# Designing a nanobody against a PPOX class F420-dependent oxidoreductase

A tryptophan in a loop marks this site on a PPOX class F420-dependent oxidoreductase. Around it lie a hydrophobic helix, a short stretch of strand and loops bearing charged residues. All structures here are modelled, so every effect on binding is a prediction rather than a measurement.

Target sequence: MNESNSARVLKSAKYVSLITFRKSGEPVRSPVWFARFGESPNSYGVITETNSGKVKRVRANSRIEVQVCDAKGGVKTDAPKFSGVARLVTGDQAVAVRKAISKRYGLTYKLFLIYLFFSGLFKKKDGLPETNIIFELEN

Starting nanobody: QLQLVESGGGLVQAGGSLRLSCTASGSYDMIGWFRQGPGKEREFVASILTSNGRTYYVDSVKGRFTISRDNAKNTLYLQMNSLKSEDTAVYYCAAFDPIGYVPNEHWGKGTRVTVSS

Predicted complex (target, then binder):
């Protein structure tokens, strides 16, 4: 089996901390949902909030890192960190990323949509974000 | 870690009533009930949003089931009236305390409800 170390570790992970970088080089950590996406076994899609800081940072600097985390972003002391590059997607690819997330998270995704609708976080006419992230890990 | 403990399940005759309870050990933004009947996928039953008290029900239980909360006891209730055999299922309490776009859901272990004819 020639499965990459990152693919093996992420296979059972529910969330990852997505590390993006400011212009200064300062890392910013955000827990995210993710799902396998695209042809490569090391390629993943992420949905995020409209106008999120991570979208802005990826636009300016495509370098990213990930670590497995809990929902609050807590990372175990010895959790491996994986490096990669990210890009932003819109339109049909953004829809495809949302579908991959829906498929992976199933009922949890449906309930989160209900939550967003009733909490008012489905702001105005926007619905889900129009810009999503694809990242590919090097190893 | 938020923990959820269900109670109140049991055997009940069709047409009867049963009240389920779920006590939470911490705070959440939304809480509700799901169920999984024999040979079926787990399905949504009802939920309540803590910020404004809005409730939502699946169509098959509207008018028969009522979801409510006791904030002082941090306890969720599901009053189930006019029970039918198709209501037979394991009922799960689920709470959501999301952080941004990351769901933070918690599940109880379930309580079994059997509706006999």
């Amino acid at each position: 089996m020639n499965e990459s170390n990152s693919a093996r570790v992420l296979k059972s992970a529910k969330y990852v901390s997505l590390i993006t970088f400011r212009k200064s080089g300062e890392p910013v950590r955000s827990p995210v949902w993710f799902a396998r996406f695209g042809e490569s076994p090391n390629s993943y899609g992420v949905i995020t909030e409209t106008n999120s800081g991570k979208v802005k940072r990826v636009r300016a600097n495509s370098r990213i890192e990930v670590q497995v985390c809990d929902a609050k972003g807590g990372v175990k002391t010895d959790a491996p960190k994986f490096s990669g590059v990210a890009r932003l997607v819109t339109g049909d690819q953004a829809v495809a990323v949302r579908k991959a997330i829906s498929k992976r998270y199933g009922l949890t995704y449906k309930l989160f949509l209900i939550y967003l609708f009733f909490s008012g976080l489905f702001k105005k006419k926007d619905g889900l974000p129009e810009t999503n992230i694809i990242f590919e890990l090097e190893n | 870690q938020l923990q959820l403990v269900e109670s109140g399940g049991g055997l009940v005759q069709a047409g009867g009533s049963l009240r389920l309870s779920c006590t939470a050990s911490g705070s959440y933004d939304m809480i509700g009930w799901f169920r999984q009947g024999p040979g079926k996928e787990r399905e949504f039953v009802a939920s309540i949003l803590t910020s404004n008290g809005r409730t939502y029900y699946v169509d098959s239980v509207k008018g028969r089931f009522t979801i409510s909360r006791d904030n002082a006891k941090n306890t969720l209730y599901l009053q189930m009236n006019s029970l039918k055999s198709e209501d037979t299922a394991v009922y799960y309490c689920a709470a959501f305390d999301p952080i941004g776009y990351v769901p933070n859901e918690h599940w109880g272990k379930g309580t079994r409800v059997t509706v006999s004819s």

Numbering runs sequentially along each chain, without an antibody scheme. The binder's third loop, CDR3, lies against target W33 and its neighbours, while CDR1, CDR2 and some framework residues meet the helix. Each candidate mutates the current lead, initially the starting nanobody.

## L49→F/E105→R

Q: What does L49→F/E105→R do?

A: Predicted binding is greatly reduced. In the lead, binder L49 rests on target Y115, F118 and S119, while binder E105 forms a salt bridge with target K14 and a hydrogen bond to target T108. Arginine would plausibly repel that lysine, but the candidate has no reliable pose, and either mutation could be responsible.

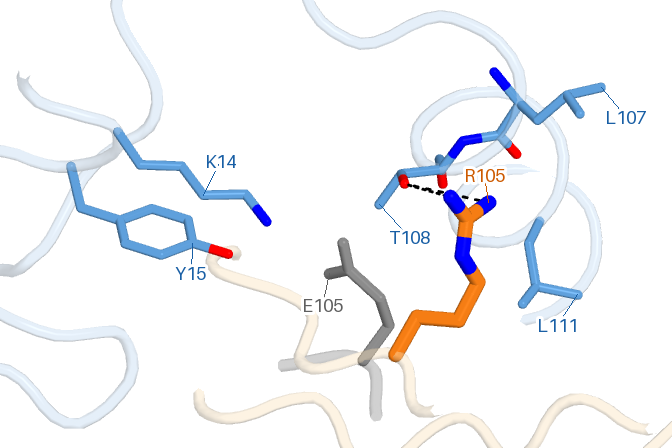
E105→R near target K14 and T108, with the old side chain gray, the new one orange and target residues blue. Here and below, any dashes link polar atoms that lie close in one sampled model; only those that persist from model to model count as bonds in the text.

## R54→K/Y101→L

Q: How does R54→K/Y101→L fare?

A: It is predicted to bind worse, and its placement is uncertain. Binder R54 only grazes target F118, whereas binder Y101 sits against target T48, E49, F112 and P129. Losing the broad aromatic ring seems the likelier cause.

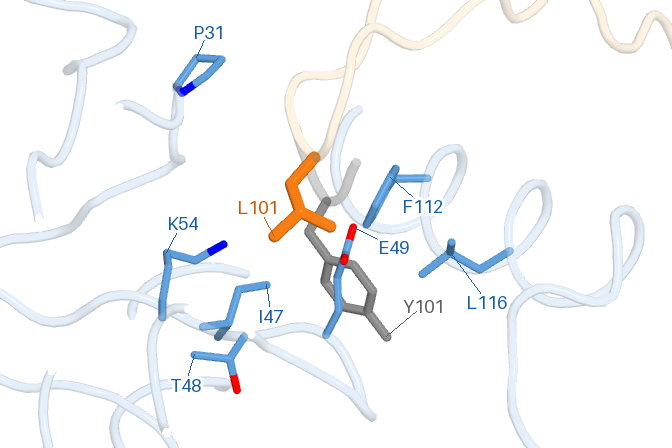
Y101→L beside target T48, E49 and F112.

## N52→G/I99→L

Q: What follows from N52→G/I99→L?

A: The pair is expected to hurt badly. Binder N52 hardly reaches target F118, and binder I99 lies against target A71 and K72. Glycine may loosen CDR2, or leucine's different branching may fit poorly, but no dependable structure emerges to settle it.

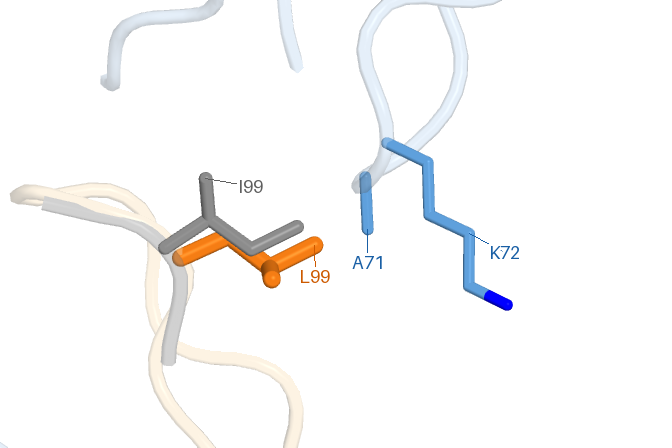
I99→L beside target A71 and K72.

## L49→Y/N104→L

Q: How does L49→Y/N104→L compare with the lead?

A: By the model, it is far less likely to bind, and its contacts are uncertain. In the lead, binder L49 faces the target helix and binder N104 touches target A71. An aromatic ring at 49 may crowd the helix, though neither phenylalanine nor tyrosine is tested alone.

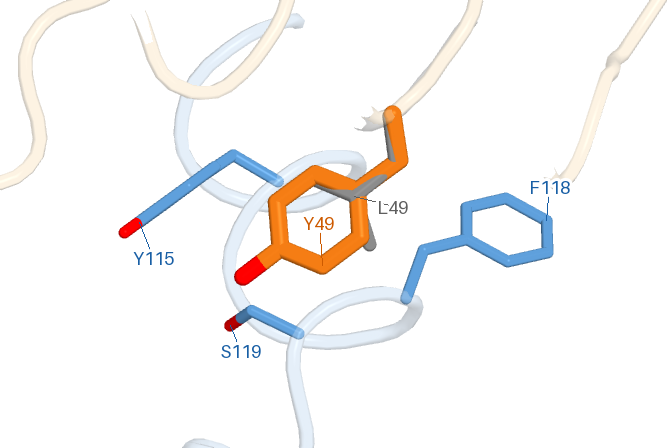
L49→Y, overlaid on the earlier design's pose, beside target Y115, F118 and S119.

## P103→L

Q: What happens with P103→L?

A: Predicted binding is improved, and this becomes the current lead. Binder P103 touches target Y15, W33 and T108. Leucine keeps the backbone hydrogen bond to target Y15 but trades packing on that ring for target L111 and F112, probably burying more of the greasy helix.

Elsewhere, binder N52 gains a hydrogen bond to the backbone of target F118, while binder D29 loses its hold on target Y115.

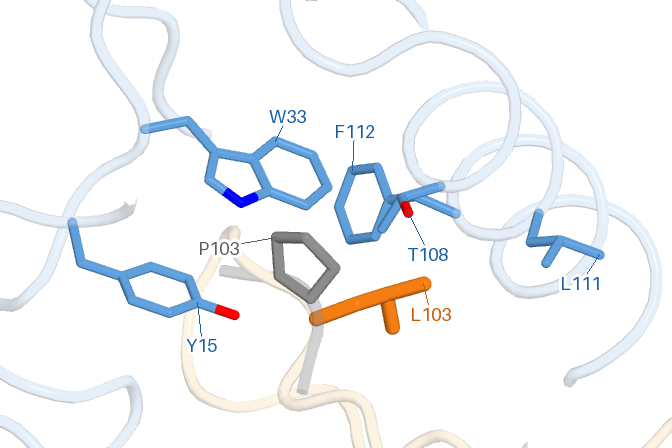
P103→L among target Y15, W33, T108, L111 and F112.

## L49→V/Y101→A

Q: What is the effect of L49→V/Y101→A?

A: It is predicted to weaken binding sharply, leaving no trustworthy pose. Binder Y101 in this lead covers target I47, T48, E49, F112 and P129, a span too wide for alanine. Valine at 49 also has less reach toward the helix, so both mutations may contribute.

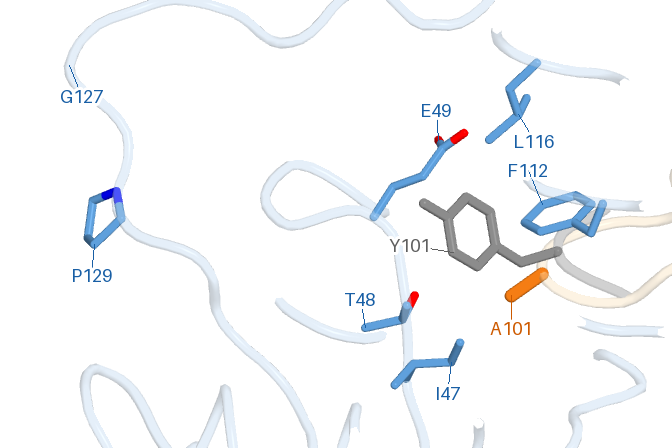
Y101→A near target I47, T48, E49, F112 and P129.

## Y101→I/L103→G

Q: Does Y101→I/L103→G help or hurt?

A: It is expected to hurt greatly, and the binder cannot be placed with confidence. Isoleucine lacks the ring that lies along target I47 to E49. Glycine removes the side chain between target W33 and the helix, and may also make CDR3 floppier.

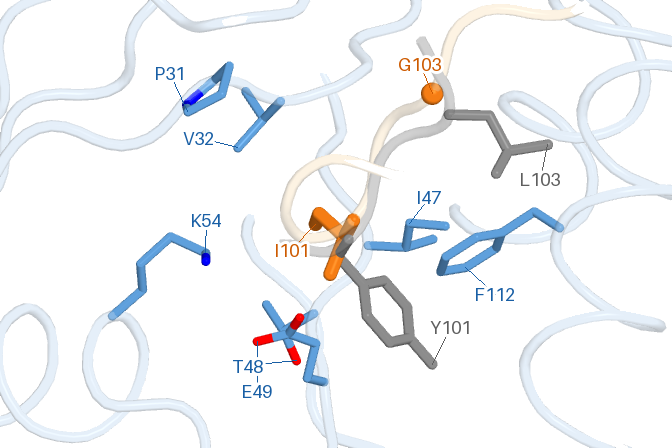
Y101→I/L103→G with target P31, V32, I47, E49 and F112.

## V102→I

Q: What does V102→I change?

A: Predicted binding is essentially unchanged, so the lead keeps valine. Binder V102 touches target Y15, V32 and W33, and isoleucine's extra carbon extends this to target P31 and A71. The added contacts bring no clear predicted benefit.

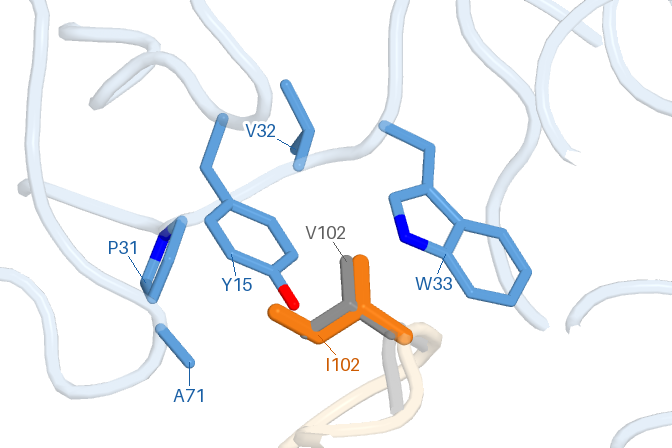
V102→I among target Y15, P31, V32, W33 and A71.

## M30→F/P98→Y

Q: How does M30→F/P98→Y turn out?

A: The candidate is predicted to bind better and takes over as the current lead. Binder F30 keeps methionine's contact with target L111 and adds target Y115. Where binder P98 meets only target Y115, tyrosine also reaches target F112, L116 and L121.

Covering more hydrophobic helix probably outweighs binder L49 slipping off target F118 and S119, although neither ring can be credited alone.

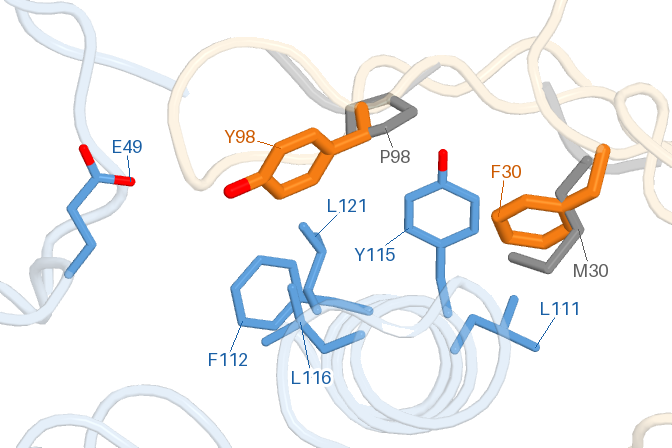
M30→F/P98→Y beside target L111, F112, Y115, L116 and L121.

## Y98→T/G100→L

Q: What comes of Y98→T/G100→L?

A: Predicted binding falls steeply, with no credible bound arrangement. Threonine is probably too short to replace binder Y98 along the helix. Binder G100 merely brushes target P31, but the loop may need its small size or backbone freedom.

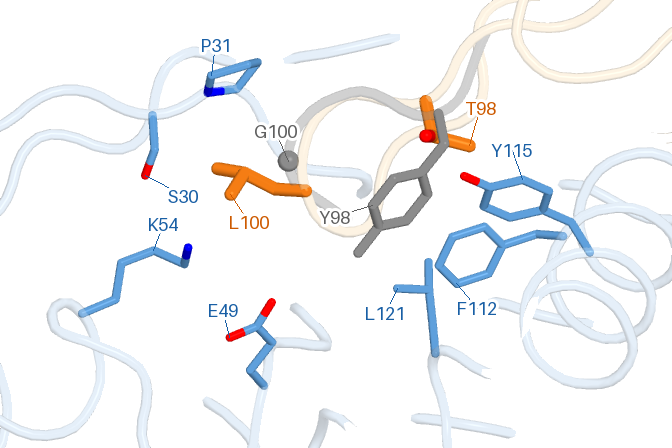
Y98→T/G100→L near target P31, F112, Y115 and L121.

## D97→E/V102→I

Q: What does D97→E/V102→I do to the lead?

A: It is predicted to strengthen binding, and both mutations are carried forward. Binder D97 has no stable target partner, but the longer glutamate forms a salt bridge with target K72. Binder I102 again adds target P31 and A71, and binder I99 regains target A71.

Since V102→I alone is neutral in an earlier lead, the salt bridge is the likelier source of the gain.

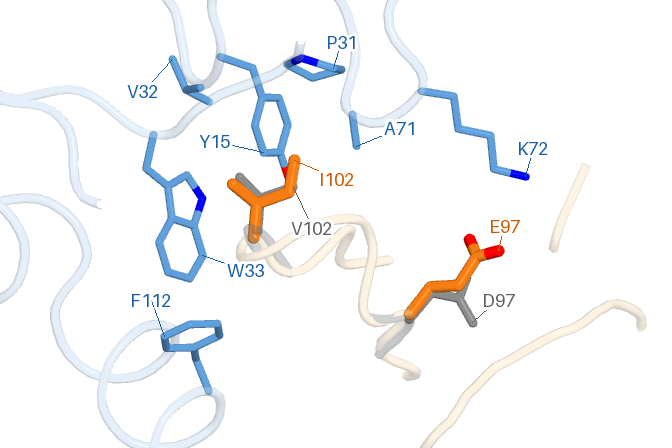
D97→E/V102→I with target Y15, P31, W33, A71 and K72.

## F30→W/N104→V

Q: Where does F30→W/N104→V stand?

A: It is predicted to bind worse than the current lead. Tryptophan adds target I114 to phenylalanine's contacts, and valine touches target A71 as asparagine does. However, binder I99 and I102 lose target A71, and binder Y101 loses target P129, suggesting that one or both mutations nudge CDR3 out of place.

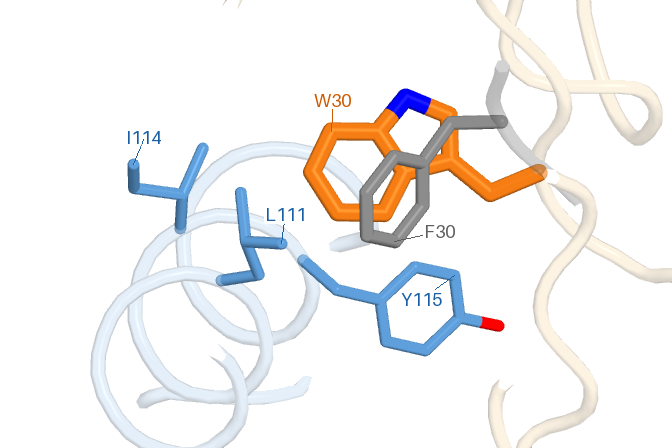
F30→W beside target L111, I114 and Y115.

## L49→V/Y101→A

Q: How does L49→V/Y101→A fare on the present lead?

A: Predicted binding is reduced, though less severely than before. Binder V49 keeps leucine's contact with target Y115. Binder A101 retains target I47 and T48 but loses target E49, F112, L116 and P129, which points to the missing ring. The mutations gained since may explain why a pose now survives.

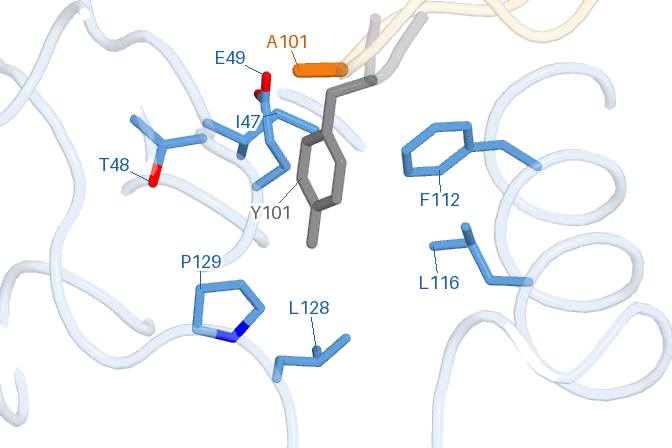
Y101→A with target I47, T48, E49, F112, L116 and P129.

## Y101→G/N104→V

Q: What results from Y101→G/N104→V?

A: The model makes it much less likely to bind. Glycine gives up tyrosine's packing and only skims target W33 and F112. Binder V104 still meets target A71, but binder I99 and I102 lose it, as in the other N104→V candidate. A new hydrogen bond from binder Y98 to target E49 apparently cannot compensate.

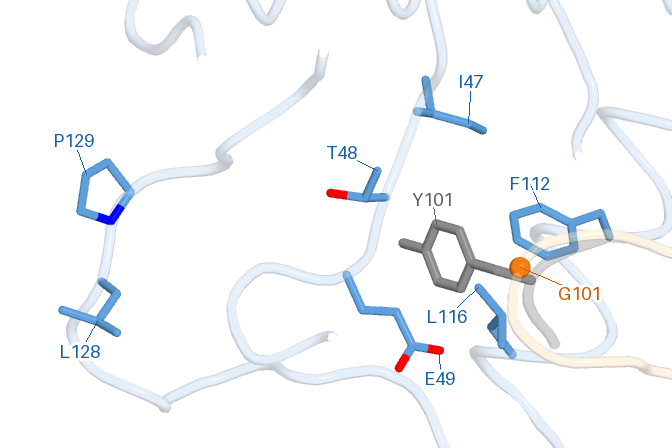
Y101→G near target I47, T48, E49, F112 and P129.

## F96→I/Y101→S

Q: What happens with F96→I/Y101→S?

A: It is predicted to bind far worse, and its position on the target is unresolved. Binder F96 rests on target L111, where isoleucine offers a different shape. Serine at 101 keeps a hydroxyl but probably cannot fill the space tyrosine leaves.

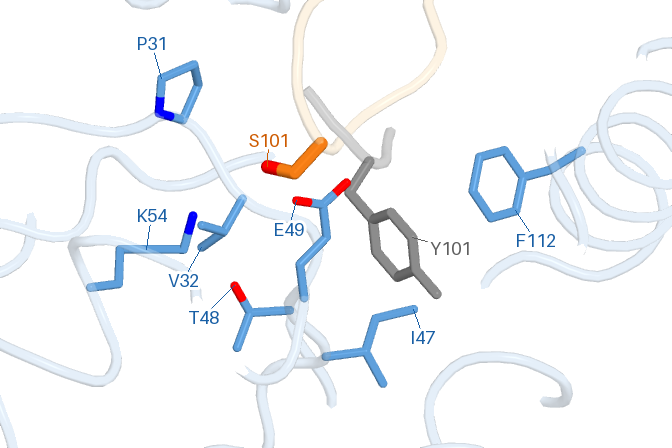
Y101→S beside target I47, T48, E49 and F112.

## M30→F/D97→E/P98→Y/V102→I/P103→L

The best design carries these five mutations. It has a confidently modelled interface and is predicted to bind far better than the starting nanobody.

Final sequence: QLQLVESGGGLVQAGGSLRLSCTASGSYDFIGWFRQGPGKEREFVASILTSNGRTYYVDSVKGRFTISRDNAKNTLYLQMNSLKSEDTAVYYCAAFEYIGYILNEHWGKGTRVTVSS

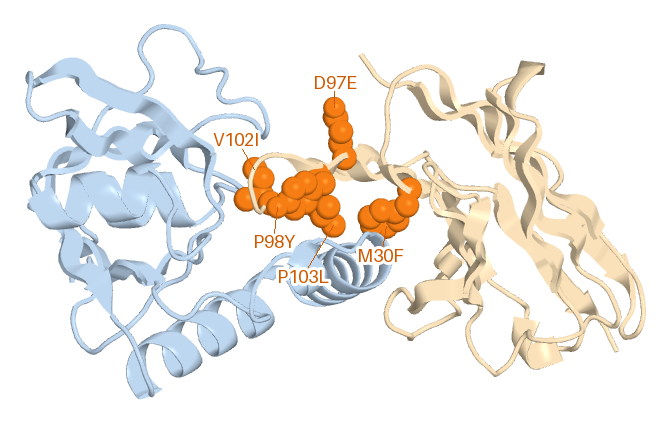
The final complex, with the target pale blue, the binder pale orange and the mutated side chains as orange spheres.

## What this target wants from a binder

The predictions favor a largely hydrophobic CDR3 that joins the target's loops to its helix. Binder 101 is best as tyrosine, spanning target I47 to E49, F112, L116 and P129. Every candidate replacing it is predicted to bind worse, though each carries a second mutation and none tries another aromatic there. Leucine at binder 103, linking target W33 to L111 and F112, is the one gain isolated by a single mutation.

Along the helix, the predictions favor binder F30 and Y98 together, with F96 and L49 retained. Toward the target's loops, they favor isoleucine at binder 99 and accept valine or isoleucine at 102. Glutamates at binder 97 and 105 pair with target K72 and K14, respectively.

On the evidence of paired mutations, they disfavor shrinking binder 98, 101 or 103, adding bulk at 49 or 100, placing tryptophan at 30, making 104 hydrophobic, and reversing the charge at 105.